# Designing a minibinder against flavodoxin

A tyrosine sits in a loop of this flavodoxin from Aerococcaceae, with more tyrosines, a leucine and many acidic side chains nearby. This surface is the site for a helical minibinder of 94 residues.

Target sequence: MAEALIIFASLTGNTEEMADIVANRLEEKGITTDVLEVSQAEAEDFLDYDACLIGSYTYGVDGILPDEMLDFYDDLVQLDLSGKVFGVFGSGDTYYEYFCAAVDHFEKAFLSIGAKPGGATCKINLNAEEEDIQKLYALADGIASHIEA

Starting binder: SMEDEFEELKEEFEELKKYGGLDPKKLKKIERALERVVKKFEELPKLKKELKENKDDEEKAKRIRHEIFIVRLEIRHAFKIIKELMEELEEEIQ

Modelled complex:
Amino acid sequence: MAEALIIFASLTGNTEEMADIVANRLEEKGITTDVLEVSQAEAEDFLDYDACLIGSYTYGVDGILPDEMLDFYDDLVQLDLSGKVFGVFGSGDTYYEYFCAAVDHFEKAFLSIGAKPGGATCKINLNAEEEDIQKLYALADGIASHIEA
Amino acid sequence: SMEDEFEELKEEFEELKKYGGLDPKKLKKIERALERVVKKFEELPKLKKELKENKDDEEKAKRIRHEIFIVRLEIRHAFKIIKELMEELEEEIQ
């Protein structure tokens, strides 16, 4: 049975909603999915799953990770996730110069530790609209296809 | 006040640490979150000073007020994380 883990950080609720959307879609595809807020998770938890997903917000002018993601990121890049499939999504605000930079940071991290993308990363402005939900579905569907392959 | 709540959280954490045998990863996460709150409290007076210096520049003042709002939101979020982790550690004492 294929399993997925989504670890997320959410300040305003938008990224948490996205995590729920992705998890529900993965469940519809027959993939048991656990969803954890980052303070309740360890990066090493990914080692027990076939699919590893991160949802992260980006606020502020410098495009750095959320504070609660800093240590998690450092732990993540020490892992070996070869053979795993990854997905990254998150919310940002186009008001800031570095739109959804946390998504880019985590994509690079996953690639650096051997995981393969299941689909295109999802960068969403504020809350998810219908067009954004389709992007999240495409990510989930891509992950499901890679696990089945 | 947020400053008073922060002092209370620090005191509660020091009392909790007296119980030995607690999950060291959760302890470290709490300590790191407390450290980050200190840094955010150091940012607020700098932002408030910057706002006063730029209140005649409407666009810049709006940006600074938004940053103050985000920093305060980050502090409250950190308090939530700390409280949740401490509650989990208290359950482990049982």

Every structure and binding change here is computed by a model, and none is measured. Each trial makes substitutions in the binder and is compared with the working design, the best found up to that point.

## The acidic patch and helix 2

Are R36F and E84Q together favourable or unfavourable for binding? Unfavourable, the model predicts. Binder R36, in helix 2, lies against target D67 and hydrogen-bonds to its backbone, while E84, in helix 3, only grazes target Q40. The variant cannot be placed reliably, but a rigid ring may suit this acidic patch less than a flexible chain does.

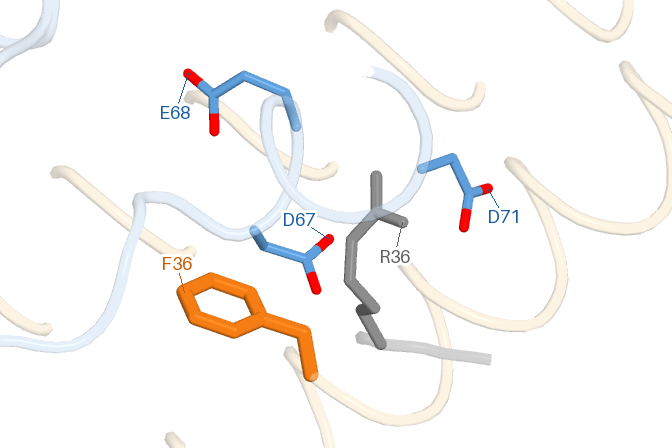
R36F beside target D67, E68 and D71, with the old side chain in gray, the new one in orange and target residues in blue. Each close-up shows one of several predicted models, with close polar atoms joined by dashes; the discussion ignores those that don't recur across predictions.

Is K40S with L85T likely to strengthen binding? No, it probably weakens it, and the pose becomes uncertain. Binder K40 forms a salt bridge with target D67, which a short, neutral serine cannot reproduce. L85 only brushes target S39 and Q40, making the lost charge the likelier cause.

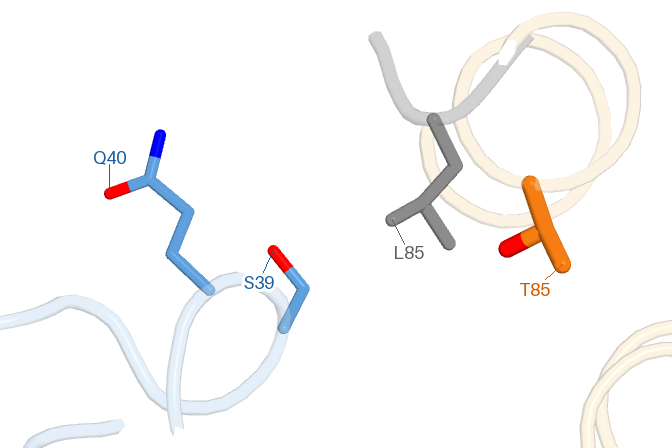
L85T near target S39 and Q40.

Does binding go up, down or stay flat with K29N, R32H and R36Y? Down, in the prediction, with no dependable pose. Binder K29 pairs with target E42 and hydrogen-bonds to the backbone of S39 and A41, while R32 pairs with target D71. Replacing these along with R36 presumably strips helix 2 of much of its attraction to an acidic surface.

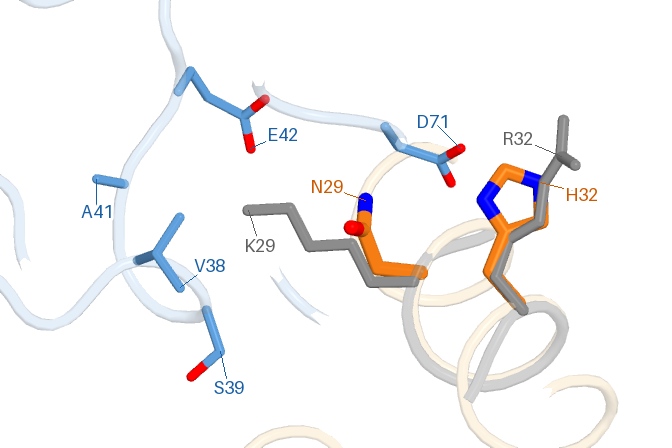
K29N and R32H, overlaid on the earlier pose, with target V38, S39, A41, E42 and D71.

## The leucine loop and helix 3

Do E74I, H77P, I81F and L85M favour binding? They are predicted to be strongly unfavourable, and no clear pose emerges. Binder H77 rests on target L11 and hydrogen-bonds to E68, I81 fits against target S39 and E68, and the other two positions make only glancing contact. Proline probably distorts helix 3, though phenylalanine could also crowd the interface.

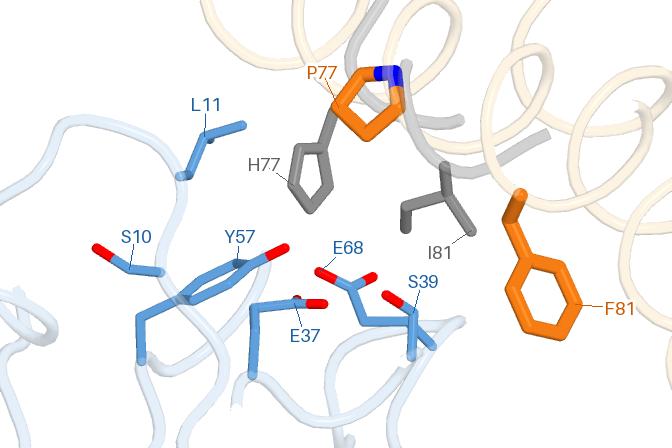
H77P and I81F with target S10, L11, E37, S39, Y57 and E68.

Are K25E, R63L, L73D and L85I likely to tighten binding? No, they probably weaken it greatly, leaving the pose unresolved. Binder K25 pairs with target E44, R63 leans on target Y95, L73 covers target L11, and L85 is peripheral. An acid facing acids and another facing leucine are both plausible penalties.

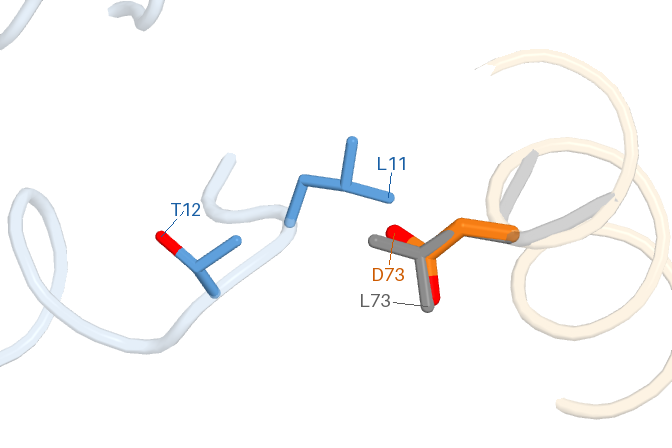
L73D, overlaid on the earlier pose, with target L11 and T12.

## The tyrosine loops

Which way do K40R, H66Y and K80R move binding? Up, by the model's estimate, and all three enter the working design. Binder R40 keeps the salt bridge to target D67, and R80 now brushes target L11. Where H66 lay on target Y95 and hydrogen-bonded to Y96, Y66 lies on Y96 and hydrogen-bonds to D93. The longer reach of tyrosine may help, but the credit belongs to the group.

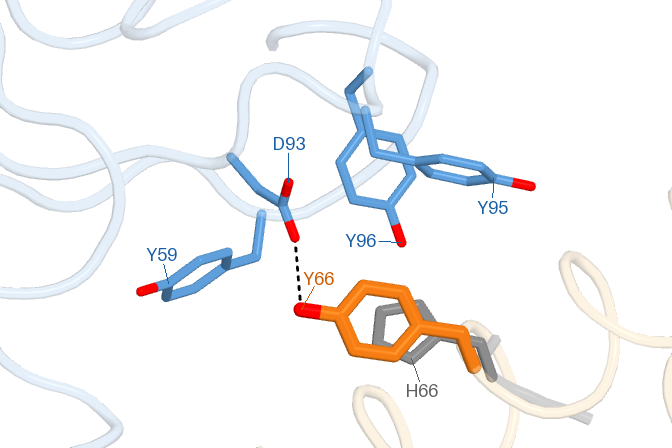
H66Y with target Y59, D93, Y95 and Y96.

Is R63S with E84H favourable or unfavourable? The prediction is unfavourable. Serine scarcely reaches target Y95, where the long arginine rested against the ring. Binder H84 gains close contact and a hydrogen bond with target Q40, but E88 loses its own bond to that residue. The apparent result is an exchange of partners at Q40 and a loss at Y95.

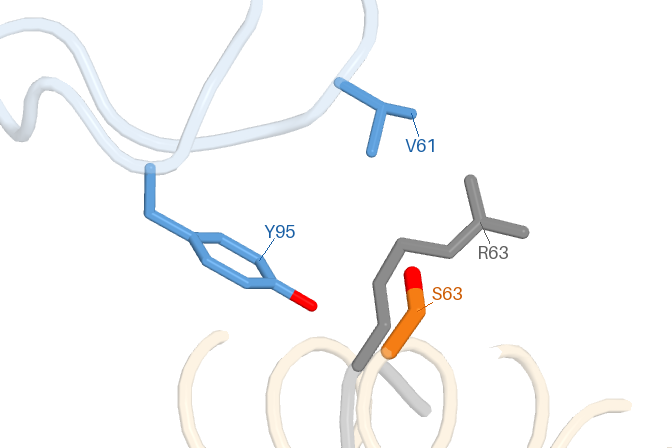
R63S with target V61 and Y95.

Should R36Y, R40W, I70T and E84R strengthen binding? No, a large loss is expected, with no trustworthy pose. In the working design, binder R36 and R40 form salt bridges with target D71 and D67, and I70 touches target L11 and Y59. Bulky rings in place of both arginines probably fit poorly, threonine offers less nonpolar surface, and the effect of the outlying E84R is unclear.

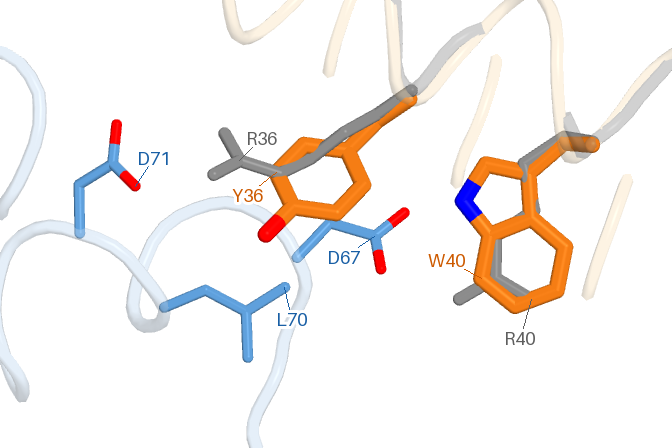
R36Y and R40W, overlaid on the earlier pose, with target D67, L70 and D71.

Is binding up, down or flat with E67D, I70E, E74V and E88Q? Sharply up in the model, and all four are carried forward. Binder E70 gives up isoleucine's contact with target L11, but lies against Y59 and Y96 and hydrogen-bonds to Y96 and the backbone of G60. An acid can evidently suit an acidic target where it finds hydrogen-bond donors.

Binder V74 touches target L11 and Y59, replacing a glutamate that sat close to the like charge of target D67. The binder's own D67 settles against target V61, and Q88 keeps the bond to target Q40. Binder R40 and E43 also engage Y59, although E43 nears the acidic target D62 and Y66 loses its contacts with target D93 and Y96. Better enclosure of Y59 and less repulsion may explain the gain, but no substitution is tested alone.

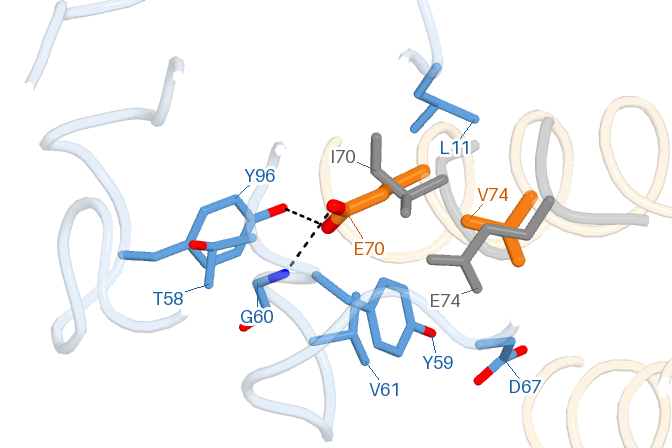
I70E and E74V with target L11, T58, Y59, G60, V61, D67 and Y96.

Are R36S, R63E, E70F and I81R favourable for binding? They are computed to be very unfavourable, and the binder has no settled pose. Phenylalanine cannot make the hydrogen bonds of binder E70, and serine cannot reach as R36 does. The contacts of R63 with target Y95, and of I81 with target S39 and E68, are also at risk, so the blame cannot be assigned.

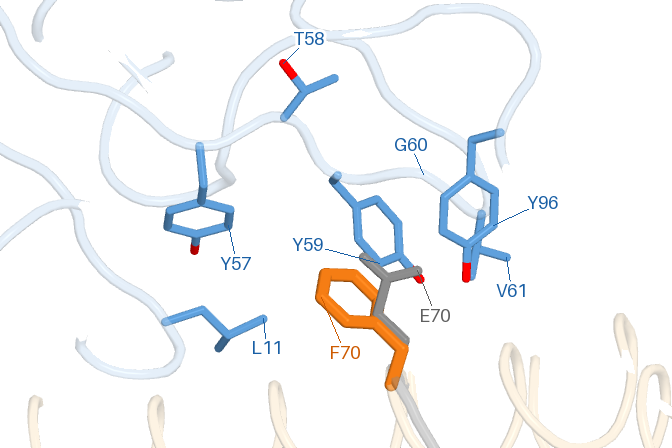
E70F, overlaid on the earlier pose, with target L11, Y57, T58, Y59, G60, V61 and Y96.

## The binder's surface

Are E8K and E31K likely to strengthen binding? No, they are probably neutral, and the working design stands. These positions, in helices 1 and 2, have no lasting target contact before or after. Positive charge seems to add little without a partner in reach.

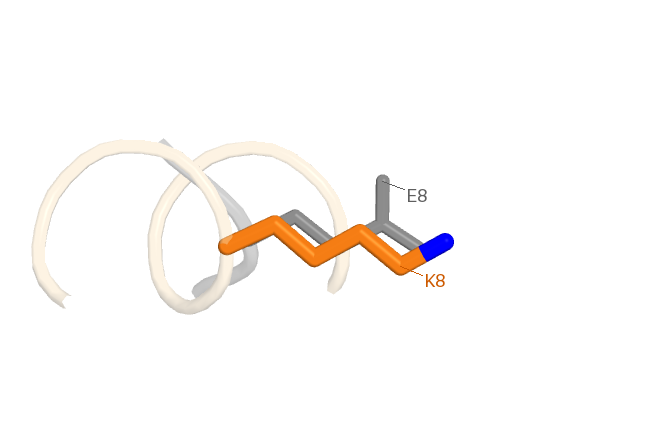
E8K, with no target residue close enough to draw.

## The centre and rim of the site

Where do R40P, V74E and L85V take binding? Far down, the model predicts, and it cannot place the variant with confidence. Binder R40 and V74 both touch target Y59, whereas L85 stays at the margin. Proline removes the salt bridge to target D67 and may kink helix 2, while glutamate returns an acid to a spot beside target L11 and D67.

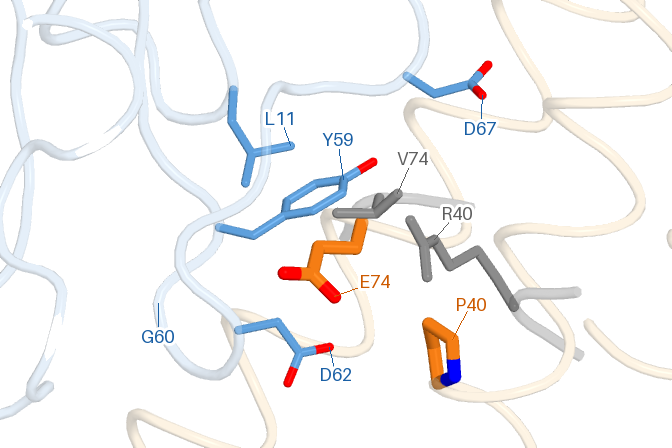
V74E and R40P with target L11, Y59, G60, D62 and D67.

Do R36M, R63H, H77Q and Q88D work for or against binding? Heavily against, in the prediction, with the pose left in doubt. The original binder residues all make hydrogen bonds: R36 to target D67, R63 to Y95, H77 to S10 and E68, and Q88 to Q40. Disturbing contacts across the whole site may be too much, but this does not rule out any one substitution.

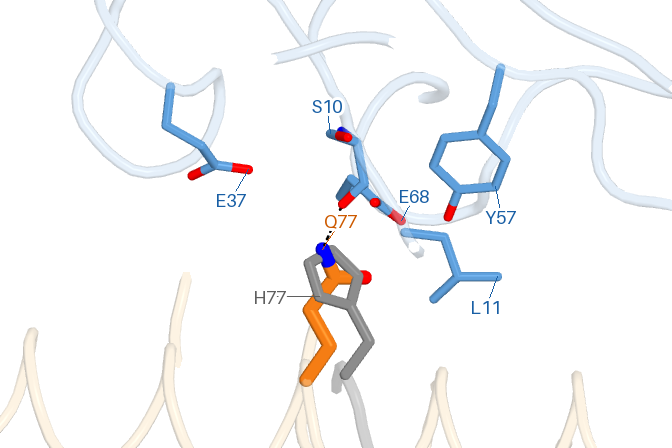
H77Q with target S10, L11, E37, Y57 and E68.

Is R63N with L73F likely to improve binding? No, it probably weakens it. Binder F73 keeps leucine's contact with target L11 and adds T12, but N63 only skims target Y95 and loses the backbone hydrogen bond. Binder Y66 also leaves Y95, and E43 loses its bond to target Y59. As in the trial with serine, shortening position 63 may loosen this end of the interface.

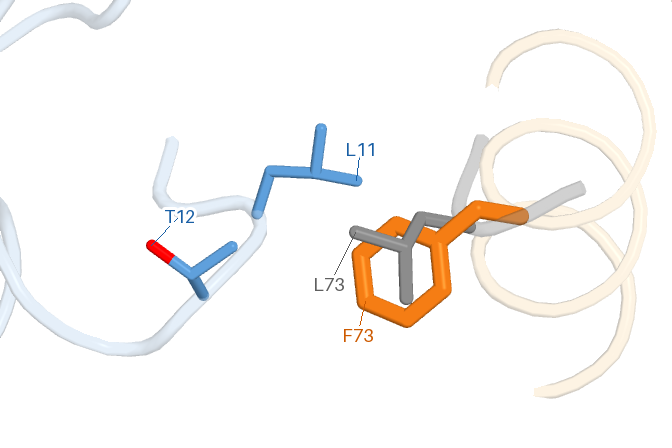
L73F with target L11 and T12.

Is binding up, down or flat with R36K and Y66H? Flat, as modelled, so neither is kept. Binder K36 still touches target D67 and L70, but lacks arginine's backbone hydrogen bond and its salt bridge to D71. H66 stays on target Y95 and adds contact and a hydrogen bond with Y96. The changes may cancel, or each may matter little.

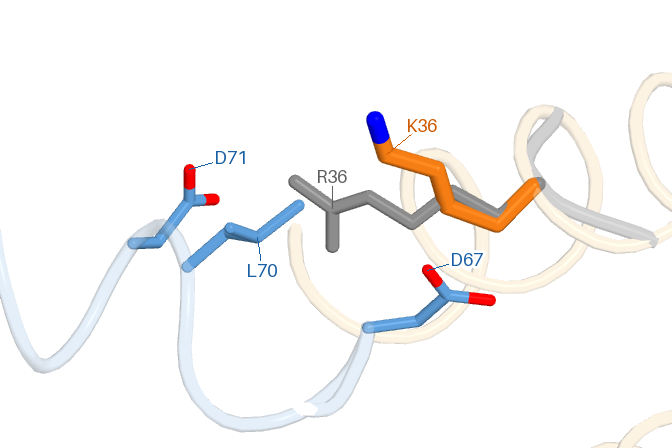
R36K with target D67, L70 and D71.

Are R36M and H77N favourable or unfavourable together? Favourable, the model predicts, and both join the working design. Binder M36 keeps only the packing against target D67. N77 retains histidine's contact with target L11 and hydrogen bond to E68, but loses the bond to S10. Binder R80 gains a salt bridge with target E37, though E84 also approaches that acid. The contacts do not fully explain the gain, but they suggest that position 36 can do without a charge.

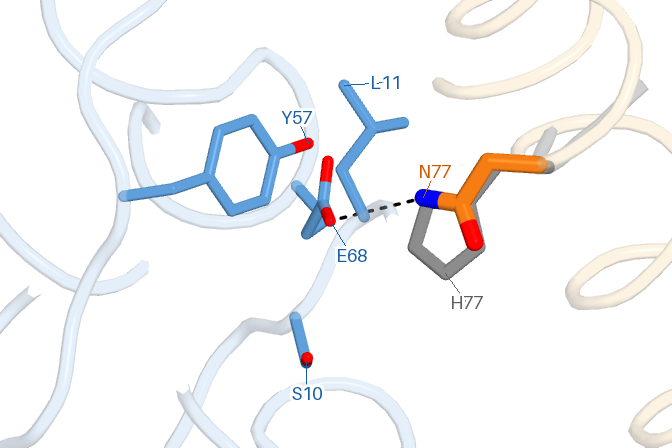
H77N with target S10, L11, Y57 and E68.

Are R63V, V74F and R80V likely to strengthen binding? No, they probably weaken it severely, and no reliable pose is found. Valines can reproduce neither the reach of binder R63 along target Y95 nor the salt bridge from R80 to target E37. Phenylalanine may also be too large for the space V74 fills by target L11 and Y59.

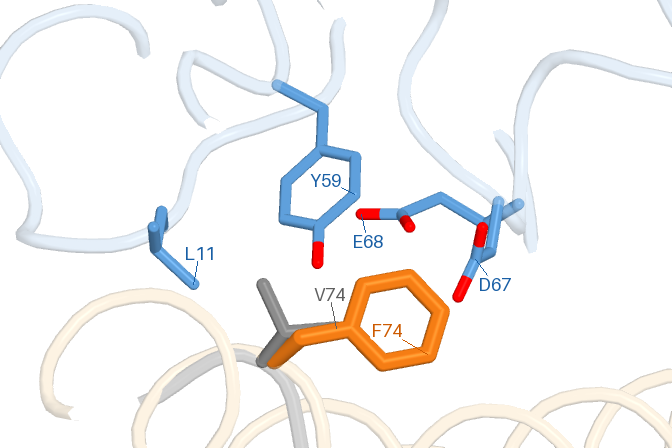
V74F, overlaid on the earlier pose, with target L11, Y59, D67 and E68.

## The complete interface

The best design carries R36M, K40R, H66Y, E67D, I70E, E74V, H77N, K80R and E88Q. It is predicted to bind far better than the starting binder, with a confidently modelled interface.

Final binder: SMEDEFEELKEEFEELKKYGGLDPKKLKKIERALEMVVKRFEELPKLKKELKENKDDEEKAKRIRYDIFEVRLVIRNAFRIIKELMEQLEEEIQ

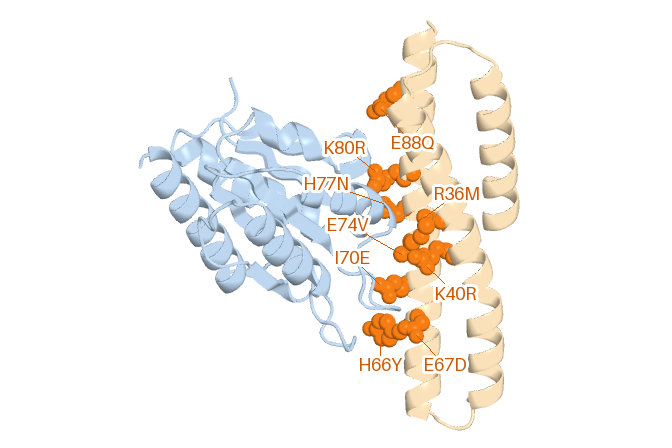
The final complex, with the target in pale blue, the binder in pale orange and side chains that differ from the start as orange spheres.

## What this target wants

At the centre, the predictions favour compact nonpolar side chains on target L11 and Y59, supplied by binder L73 and V74, with I81 nearby. Beside them, binder E70 hydrogen-bonds to the target's G60 and V61 backbone and to Y96. Position 77 suits a compact polar residue that reaches target E68, and Q88 serves target Q40. Target Y95 appears to prefer a long arginine at binder position 63, with tyrosine or histidine at 66.

Around the rim, they favour positive charges with specific partners: binder K29, R32, R40 and R80 meet target E42, D71, D67 and E37. Position 36 accepts a long, flexible side chain, charged or not.

The predictions argue against prolines in the contact helices, rings at binder position 36, shorter residues at 63, acids at 73 or 74, and removal of paired positive charges. Since every trial combines substitutions, these preferences for individual positions remain inferences.